Scientist: The binder covers a surface of strands and proline-rich loops on a cupin domain-containing protein from Actinomycetes.

Target: MKYYPYGTTPSETPEWFIKALSGTMMDATKIPLWHLDSSVEDFSVPAAFFLEMPPNYTLFKHGHPCQRFEIVIKGSLDLGDGRIAKAGDTFTADPYTLYGPHTAGPEGCTTIEVFSALEGMFRLLYEDENGEMQEADARKNEVPPTYVPLPGDAEVTGGS

Starting minibinder: MTESRLIGMLQQFAQFATFAVKKGMDDDRAVKLLKNLLKDHNVDLTEDQVREIYDEFKKFIAENGFEAMYDFVPKLKELIERFQQ

Predicted starting complex, target first:
Amino acid sequence: MKYYPYGTTPSETPEWFIKALSGTMMDATKIPLWHLDSSVEDFSVPAAFFLEMPPNYTLFKHGHPCQRFEIVIKGSLDLGDGRIAKAGDTFTADPYTLYGPHTAGPEGCTTIEVFSALEGMFRLLYEDENGEMQEADARKNEVPPTYVPLPGDAEVTGGS
Amino acid sequence: MTESRLIGMLQQFAQFATFAVKKGMDDDRAVKLLKNLLKDHNVDLTEDQVREIYDEFKKFIAENGFEAMYDFVPKLKELIERFQQ
């Protein structure tokens, strides 16, 4: 059993995960990852990570091919539907459901995201120019065209 | 729209437009994606209006460089407000 005290960002993103996504959009971020077994390269296991959004950052409208749960632990998040999530508030997304765009409030927003499968972190669903759902898989060096990097992230090259 | 939502939308627009220019994305595709981006924030402009904004952005970046992309935000806000009359 591993223990992660609150207020410490877990730095234990598995080395095999980092290597698998090297040179992709996911390589551009240090994702604090909580998953069951780092010795096994298995993208189907559940995963959790912190997402730290600076003030006014907008995460584009997207989805995942797996179940997702999210909790706001600091700051606020404008959900785009008239609701503003605050610390302690939770929300979910079903597989293949687009949600957002979400915008961090004036003090930023920190959330914990839990995916039913680790691959949900790098397989992103988005709406293309014709309103059709598409998938960008970071392992294939694909990037959703409307992705905006977090400050401090490396620049990414998107698909077209 | 909250102030954070507005700022976030305008910055998201500038960032995507910069990305589209850097990638040499087809203008018609970039304009459609930008239109969708605004519509996701409940800002419904025509393709022609978005194209006008995108053309102004490209002129601005050509004159000021990509590092100045967020300096376009006041002009972007002005153009959106004008078209939403």
């Amino acid at each position: 059993m591993k223990y992660y005290p609150y207020g410490t960002t877990p730095s234990e993103t598995p080395e095999w995960f980092i290597k698998a996504l090297s040179g992709t959009m996911m390589d551009a971020t240090k994702i604090p990852l909580w998953h069951l077994d780092s010795s096994v390269e298995d993208f189907s296991v559940p995963a959790a990570f912190f997402l730290e959004m600076p003030p006014n950052y907008t995460l584009f409208k997207h989805g995942h091919p797996c179940q997702r749960f999210e909790i706001v632990i600091k700051g606020s998040l404008d959900l785009g539907d008239g609701r503003i999530a605050k610390a302690g508030d939770t929300f979910t997304a079903d597989p293949y459901t687009l949600y957002g765009p979400h915008t961090a409030g004036p003090e930023g927003c920190t959330t914990i995201e839990v995916f039913s499968a680790l691959e949900g972190m790098f397989r992103l669903l988005y709406e293309d120019e014709n309103g059709e759902m598409q998938e960008a898989d970071a392992r294939k060096n694909e990037v959703p065209p409307t992705y905006v990097p977090l400050p401090g992230d490396a620049e990414v090259t998107g698909g077209s | 729209m909250t102030e954070s939502r507005l700022i976030g939308m305008l910055q998201q627009f500038a960032q995507f437009a910069t990305f589209a220019v850097k990638k040499g994305m087809d203008d018609d595709r970039a304009v459609k994606l930008l239109k969708n981006l605004l519509k996701d924030h409940n800002v419904d402009l025509t393709e022609d209006q978005v194209r006008e904004i995108y053309d102004e952005f490209k002129k601005f970046i050509a004159e000021n460089g990509f590092e100045a992309m967020y300096d376009f935000v006041p002009k972007l806000k002005e153009l959106i407000e004008r078209f939403q009359q």

How do they meet?

Colleague: Binder helix 1 runs from the target's N56 and D78 to its P145–P149 loop, while helix 2 reaches target K61, P101 and E129. The structures are models, so every effect on binding is a prediction.

Scientist: What do the binder changes F16→G, F19→Y and K23→T do?

Colleague: Together they outperform the start in silico and become the current lead. In helix 1, G16 gives up phenylalanine's packing against target P145 and T146, Y19 stays on P145, and T23 remains peripheral. Binder L37 now reaches T146, perhaps because bulk is gone.

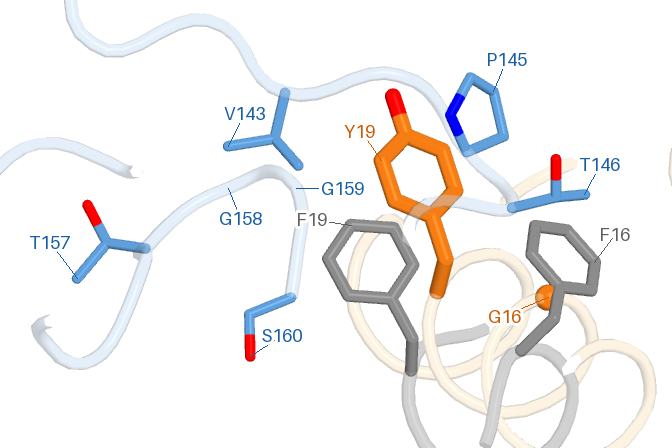
F19→Y and F16→G near target P145 and T146, with old side chains gray, new ones orange and target residues blue. In every panel, a dashed line is a polar contact in that particular model; the text counts only contacts that most of the models share.

Scientist: And K32→Q, L33→G and D40→G?

Colleague: The calculation strongly disfavors them, finding no reliable placement. These helix 2 changes remove the side chains meeting target E129, P145 and K61, including a salt bridge. The glycines may also loosen the helix.

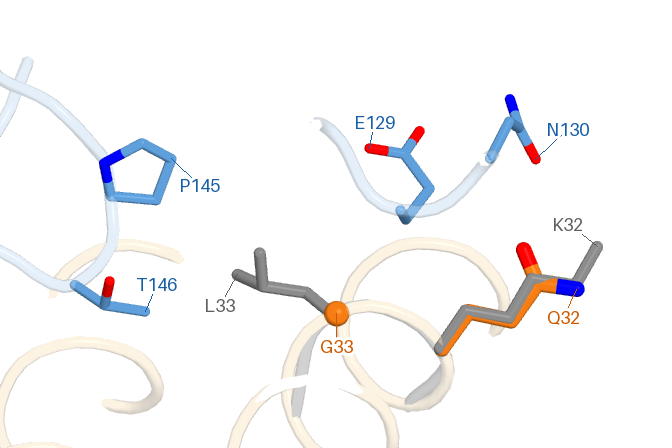
K32→Q and L33→G overlaid on the earlier pose, near target E129 and P145.

Scientist: How about I7→G, M9→I and L37→K?

Colleague: They underperform badly in silico, and the binding mode is uncertain. Binder I7 loses the side chain resting on target N56, and a charge replaces the leucine against T146. Either could matter, and M9, at the edge of target T58, isn't cleared.

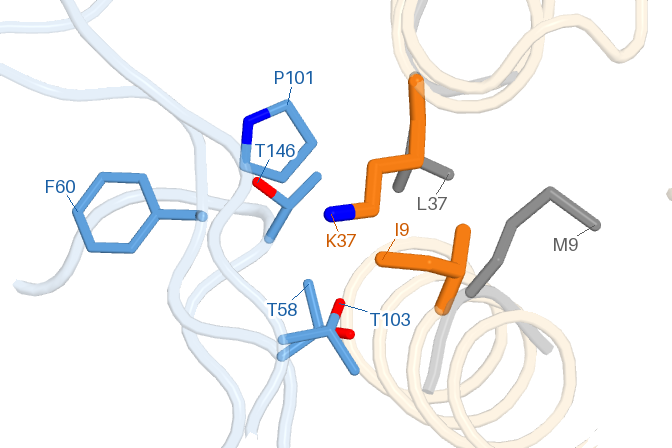
L37→K and M9→I overlaid on the earlier pose, near target T58 and T146.

Scientist: What happens with R5→Q, Q15→I and N42→F?

Colleague: This set is heavily disfavored by the calculation, with no dependable pose. Glutamine cannot keep binder R5's salt bridge to target D78, a plausible cost. But Q15's fit against target V148 and P149 changes too, as does the binder loop beside target G80.

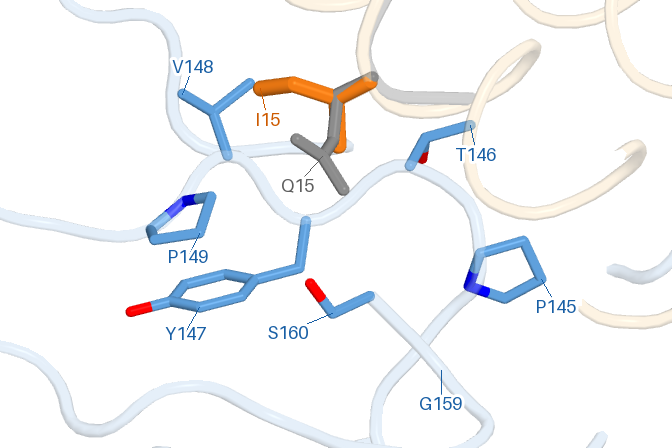
Q15→I overlaid on the earlier pose, near target V148 and P149.

Scientist: Suppose we take G16→L, K32→I and D40→Y.

Colleague: That variant greatly underperforms in silico and has no convincing placement. Leucine adds bulk beside target P145 and T146, while the other changes remove charges complementary to target E129 and K61. Their effects can't be separated.

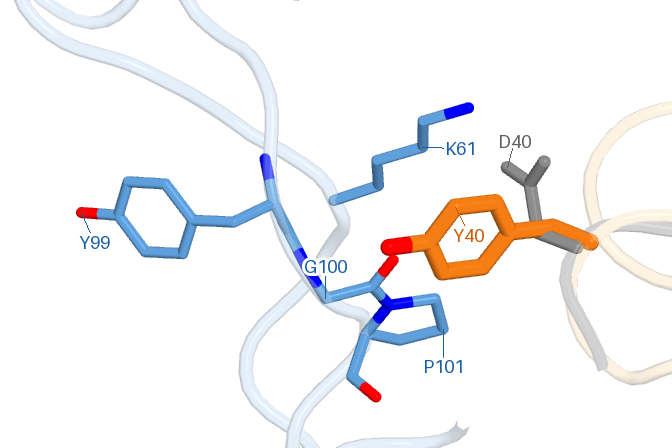
D40→Y overlaid on the earlier pose, near target K61 and P101.

Scientist: What about Q12→H alone?

Colleague: The calculation disfavors it sharply. Glutamine in helix 1 lies against target T146 and V148, whereas histidine meets T58, F60 and P101. The binder shifts, and its S4 loses hold of target N56 and G105. The rigid ring seems to fit only at the expense of that end of the helix.

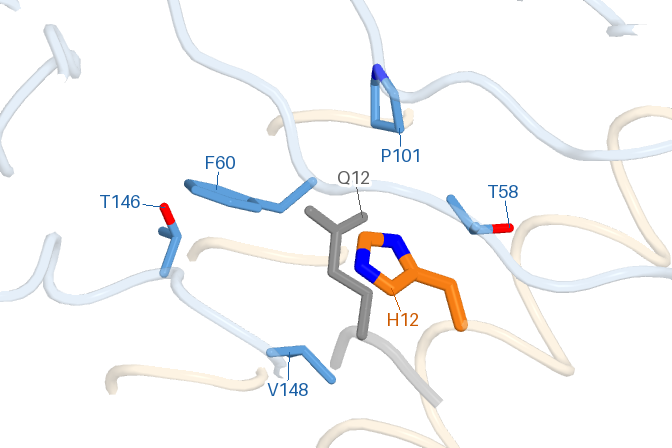
Q12→H among target T58, F60, P101, T146 and V148.

Scientist: And Y19→F?

Colleague: It outperforms the current lead in silico and takes its place, keeping G16 and T23. Both rings lie against target P145, so the contacts don't explain the gain.

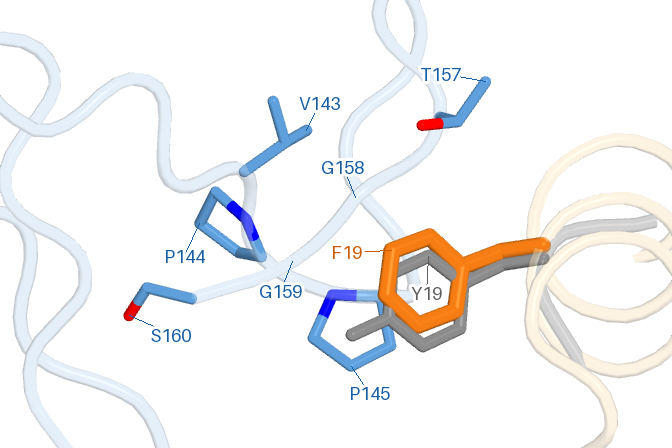
Y19→F beside target V143, P144 and P145.

Scientist: How do G8→Q, Q15→Y and F19→M fare?

Colleague: They are strongly disfavored by the calculation, leaving the pose unresolved. All sit in helix 1. Glutamine may crowd target N56 and T58, tyrosine adds bulk by V148 and P149, and methionine removes the ring on P145.

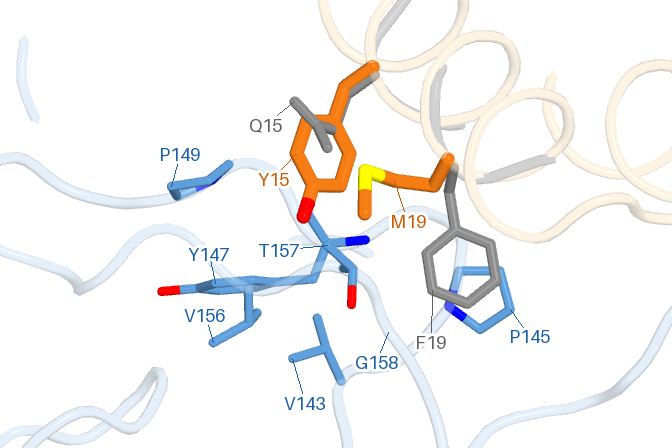
Q15→Y and F19→M overlaid on the earlier pose, near target P145 and P149.

Scientist: What of M9→L, Q11→F and K32→R?

Colleague: In silico, they underperform by a wide margin. L9 still only grazes target T58, F11 finds no lasting partner, and R32 keeps the charge but loosens against target E129. Binder Q12 also moves from target T146 to T58. These modest differences don't readily explain so large a drop.

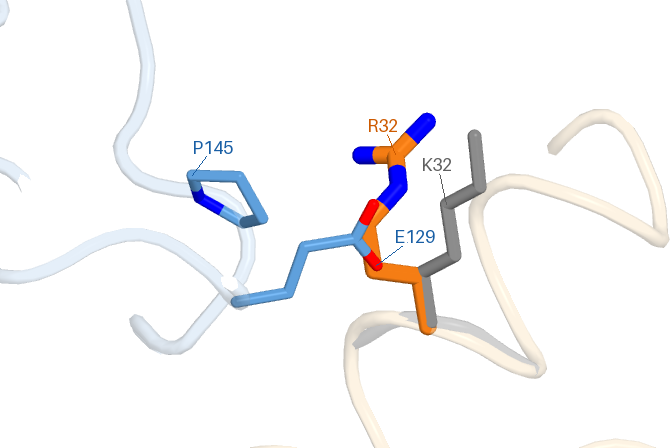
K32→R near target E129 and P145, with the old binder laid onto the new pose.

Scientist: What does G16→F do by itself?

Colleague: It is heavily disfavored by the calculation. The ring regains its packing on target P145 and T146, but binder F19 loses P145 and Q12 loses T146. I infer that bulk here displaces its neighbors, so filling a gap can cost more than it adds.

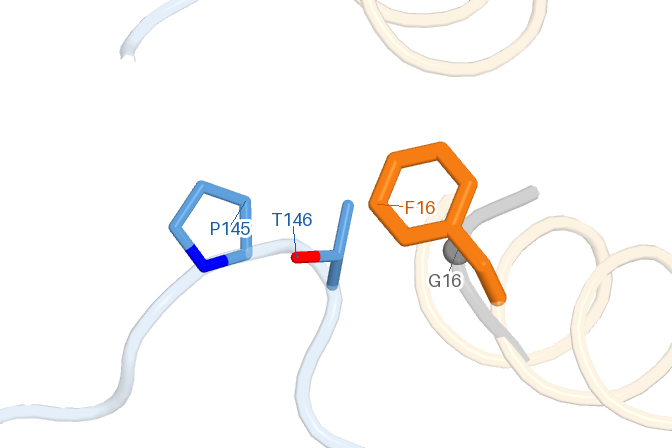
G16→F beside target P145 and T146.

Scientist: Consider I7→V, G8→R and Y70→Q.

Colleague: They underperform severely in silico, without a trustworthy pose. Valine shortens the side chain on target N56, arginine adds bulk near T58, and helix 4 loses a ring that skims V148.

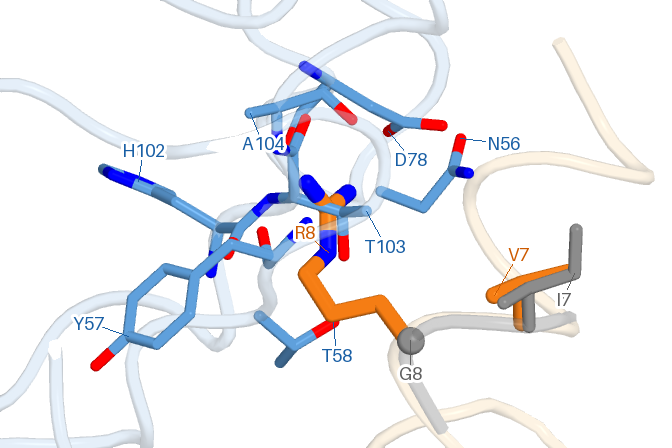
G8→R and I7→V overlaid on the earlier pose, near target N56 and T58.

Scientist: And G8→R on its own?

Colleague: Again the calculation strongly disfavors it, and placement is uncertain. This change alone could account for the previous trial. Glycine probably lets helix 1 approach target N56 and T58 too closely to accommodate arginine, or the glutamine tried earlier.

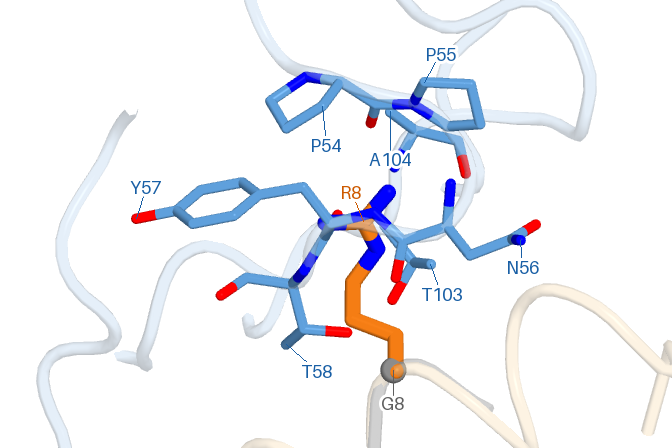
G8→R overlaid on the earlier pose, near target N56, T58 and T103.

Scientist: How does F19→S compare?

Colleague: It underperforms the current lead in silico. Serine hardly reaches target P145, and binder Q12 and L33 both lose target T146. Aromatic rings stack well on proline, which may be what serine lacks.

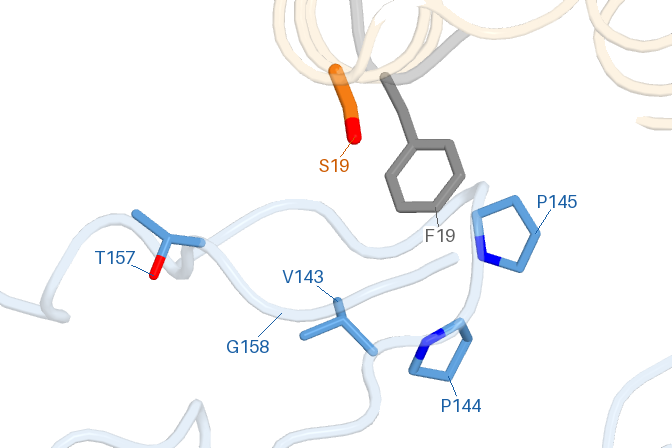
F19→S beside target V143 and P145.

Scientist: What about G16→F, T23→K and H41→F?

Colleague: The calculation disfavors them, though less than G16→F alone. F16 contacts target T146 and V148, K23 brushes P145, and F41 in helix 2 adds T58 to histidine's contact with P101. Binder R5 loses its salt bridge to target D78. Either accompanying change might soften the cost of F16.

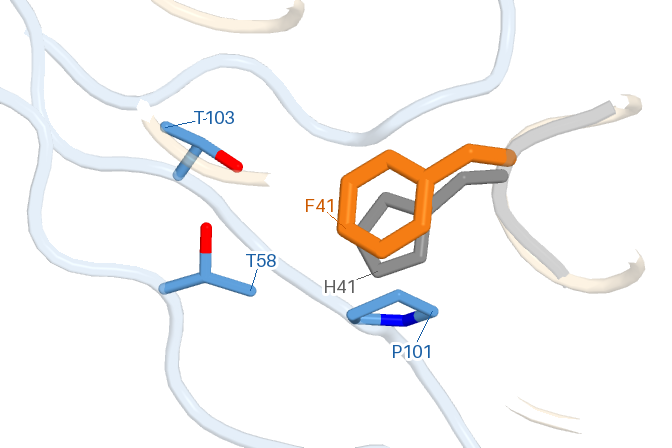
H41→F near target T58, P101 and T103.

Scientist: And I7→Q, F19→M and N42→S?

Colleague: This combination underperforms greatly in silico. Q7 still meets target N56, but M19 makes only glancing contact with P145, and S42 drifts from G80. Binder Q12 and L33 lose target T146, as with serine at 19. That suggests the missing ring contributes, without isolating it.

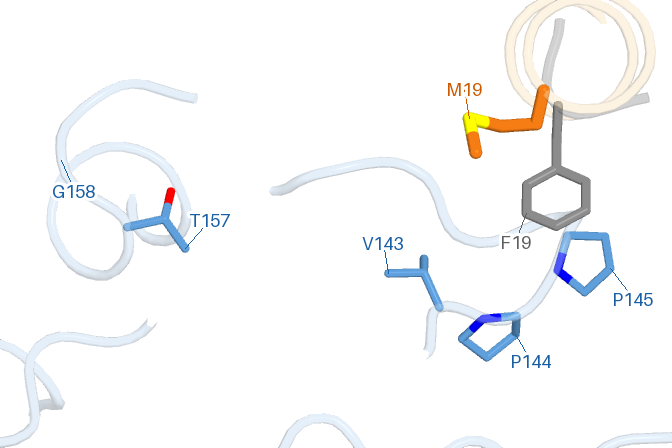
F19→M beside target V143 and P145.

Scientist: What comes of S4→D, R5→A and Y70→L?

Colleague: They are sharply disfavored by the calculation, and no clear pose emerges. Alanine removes the salt bridge to target D78 and arginine's hydrogen bonds to the D78 and P101 backbones. Aspartate replaces the serine bonded to target N56 and could repel D78. The role of L70, near target V148, is unclear.

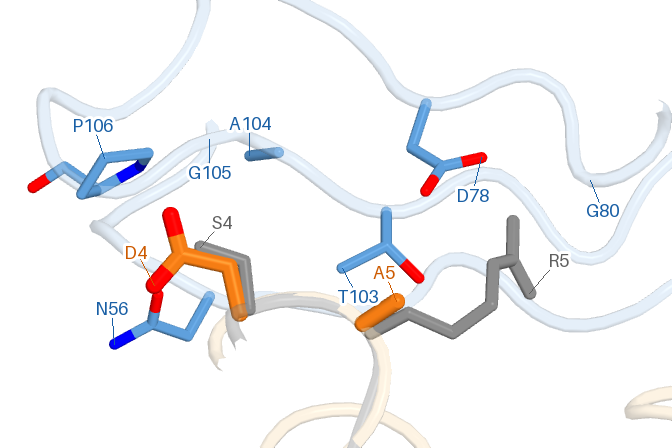
R5→A and S4→D overlaid on the earlier pose, near target N56, D78 and G105.

Scientist: How about G16→S, F19→Y and L33→I?

Colleague: The calculation favors them, making this the current lead. S16 hydrogen-bonds to the backbone of target P145 and nestles against T146, apparently adding a polar contact without crowding. Y19 spans target V143 and P145, I33 keeps P145, and binder G8 regains its backbone hydrogen bond to target T58. No single change earns the credit, especially since phenylalanine was preferred at 19 in the G16 design.

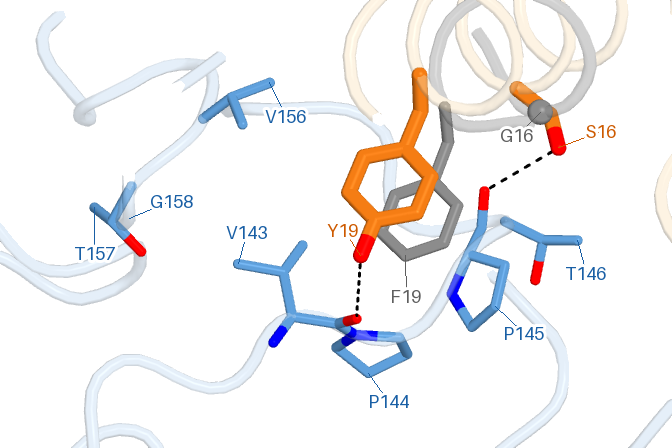
F19→Y and G16→S beside target V143, P145 and T146.

Scientist: Which design is best overall?

Colleague: That one, carrying F16→S, F19→Y, K23→T and L33→I. It far outperforms the start in silico, with a confidently predicted interface.

Final sequence: MTESRLIGMLQQFAQSATYAVKTGMDDDRAVKILKNLLKDHNVDLTEDQVREIYDEFKKFIAENGFEAMYDFVPKLKELIERFQQ

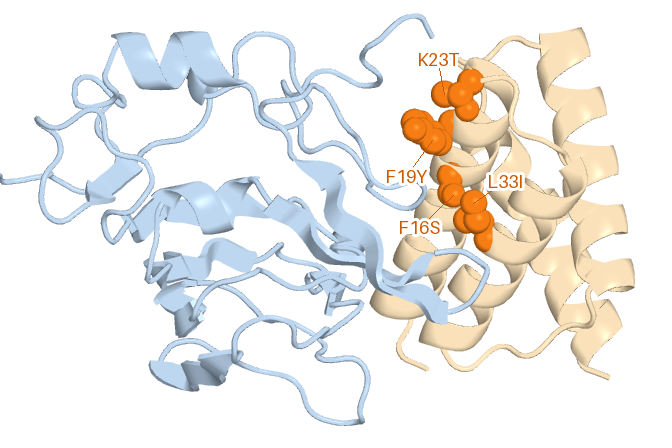
The final complex, with the target pale blue, the binder pale orange and side chains differing from the start as orange spheres.

Scientist: So what does this target want from a binder?

Colleague: Along helix 1, the predictions favor glycine at 8 against target T58, glutamine at 12 by T146 and V148, a small residue at 16, and an aromatic ring at 19 over P145. Single changes argue against arginine at 8, histidine at 12, phenylalanine at 16 and serine at 19.

The remaining preferences rest on modeled contacts and combined changes. They favor keeping binder S4 and I7 on target N56, R5 paired with D78, and Q15 on V148 and P149. In helix 2, they favor aliphatic side chains at 33 and 37 against target P145 and T146, basic residues near E129, and aspartate at 40 opposite K61. Avoid stripping those charge pairs or adding bulk where helix 1 runs closest to the target.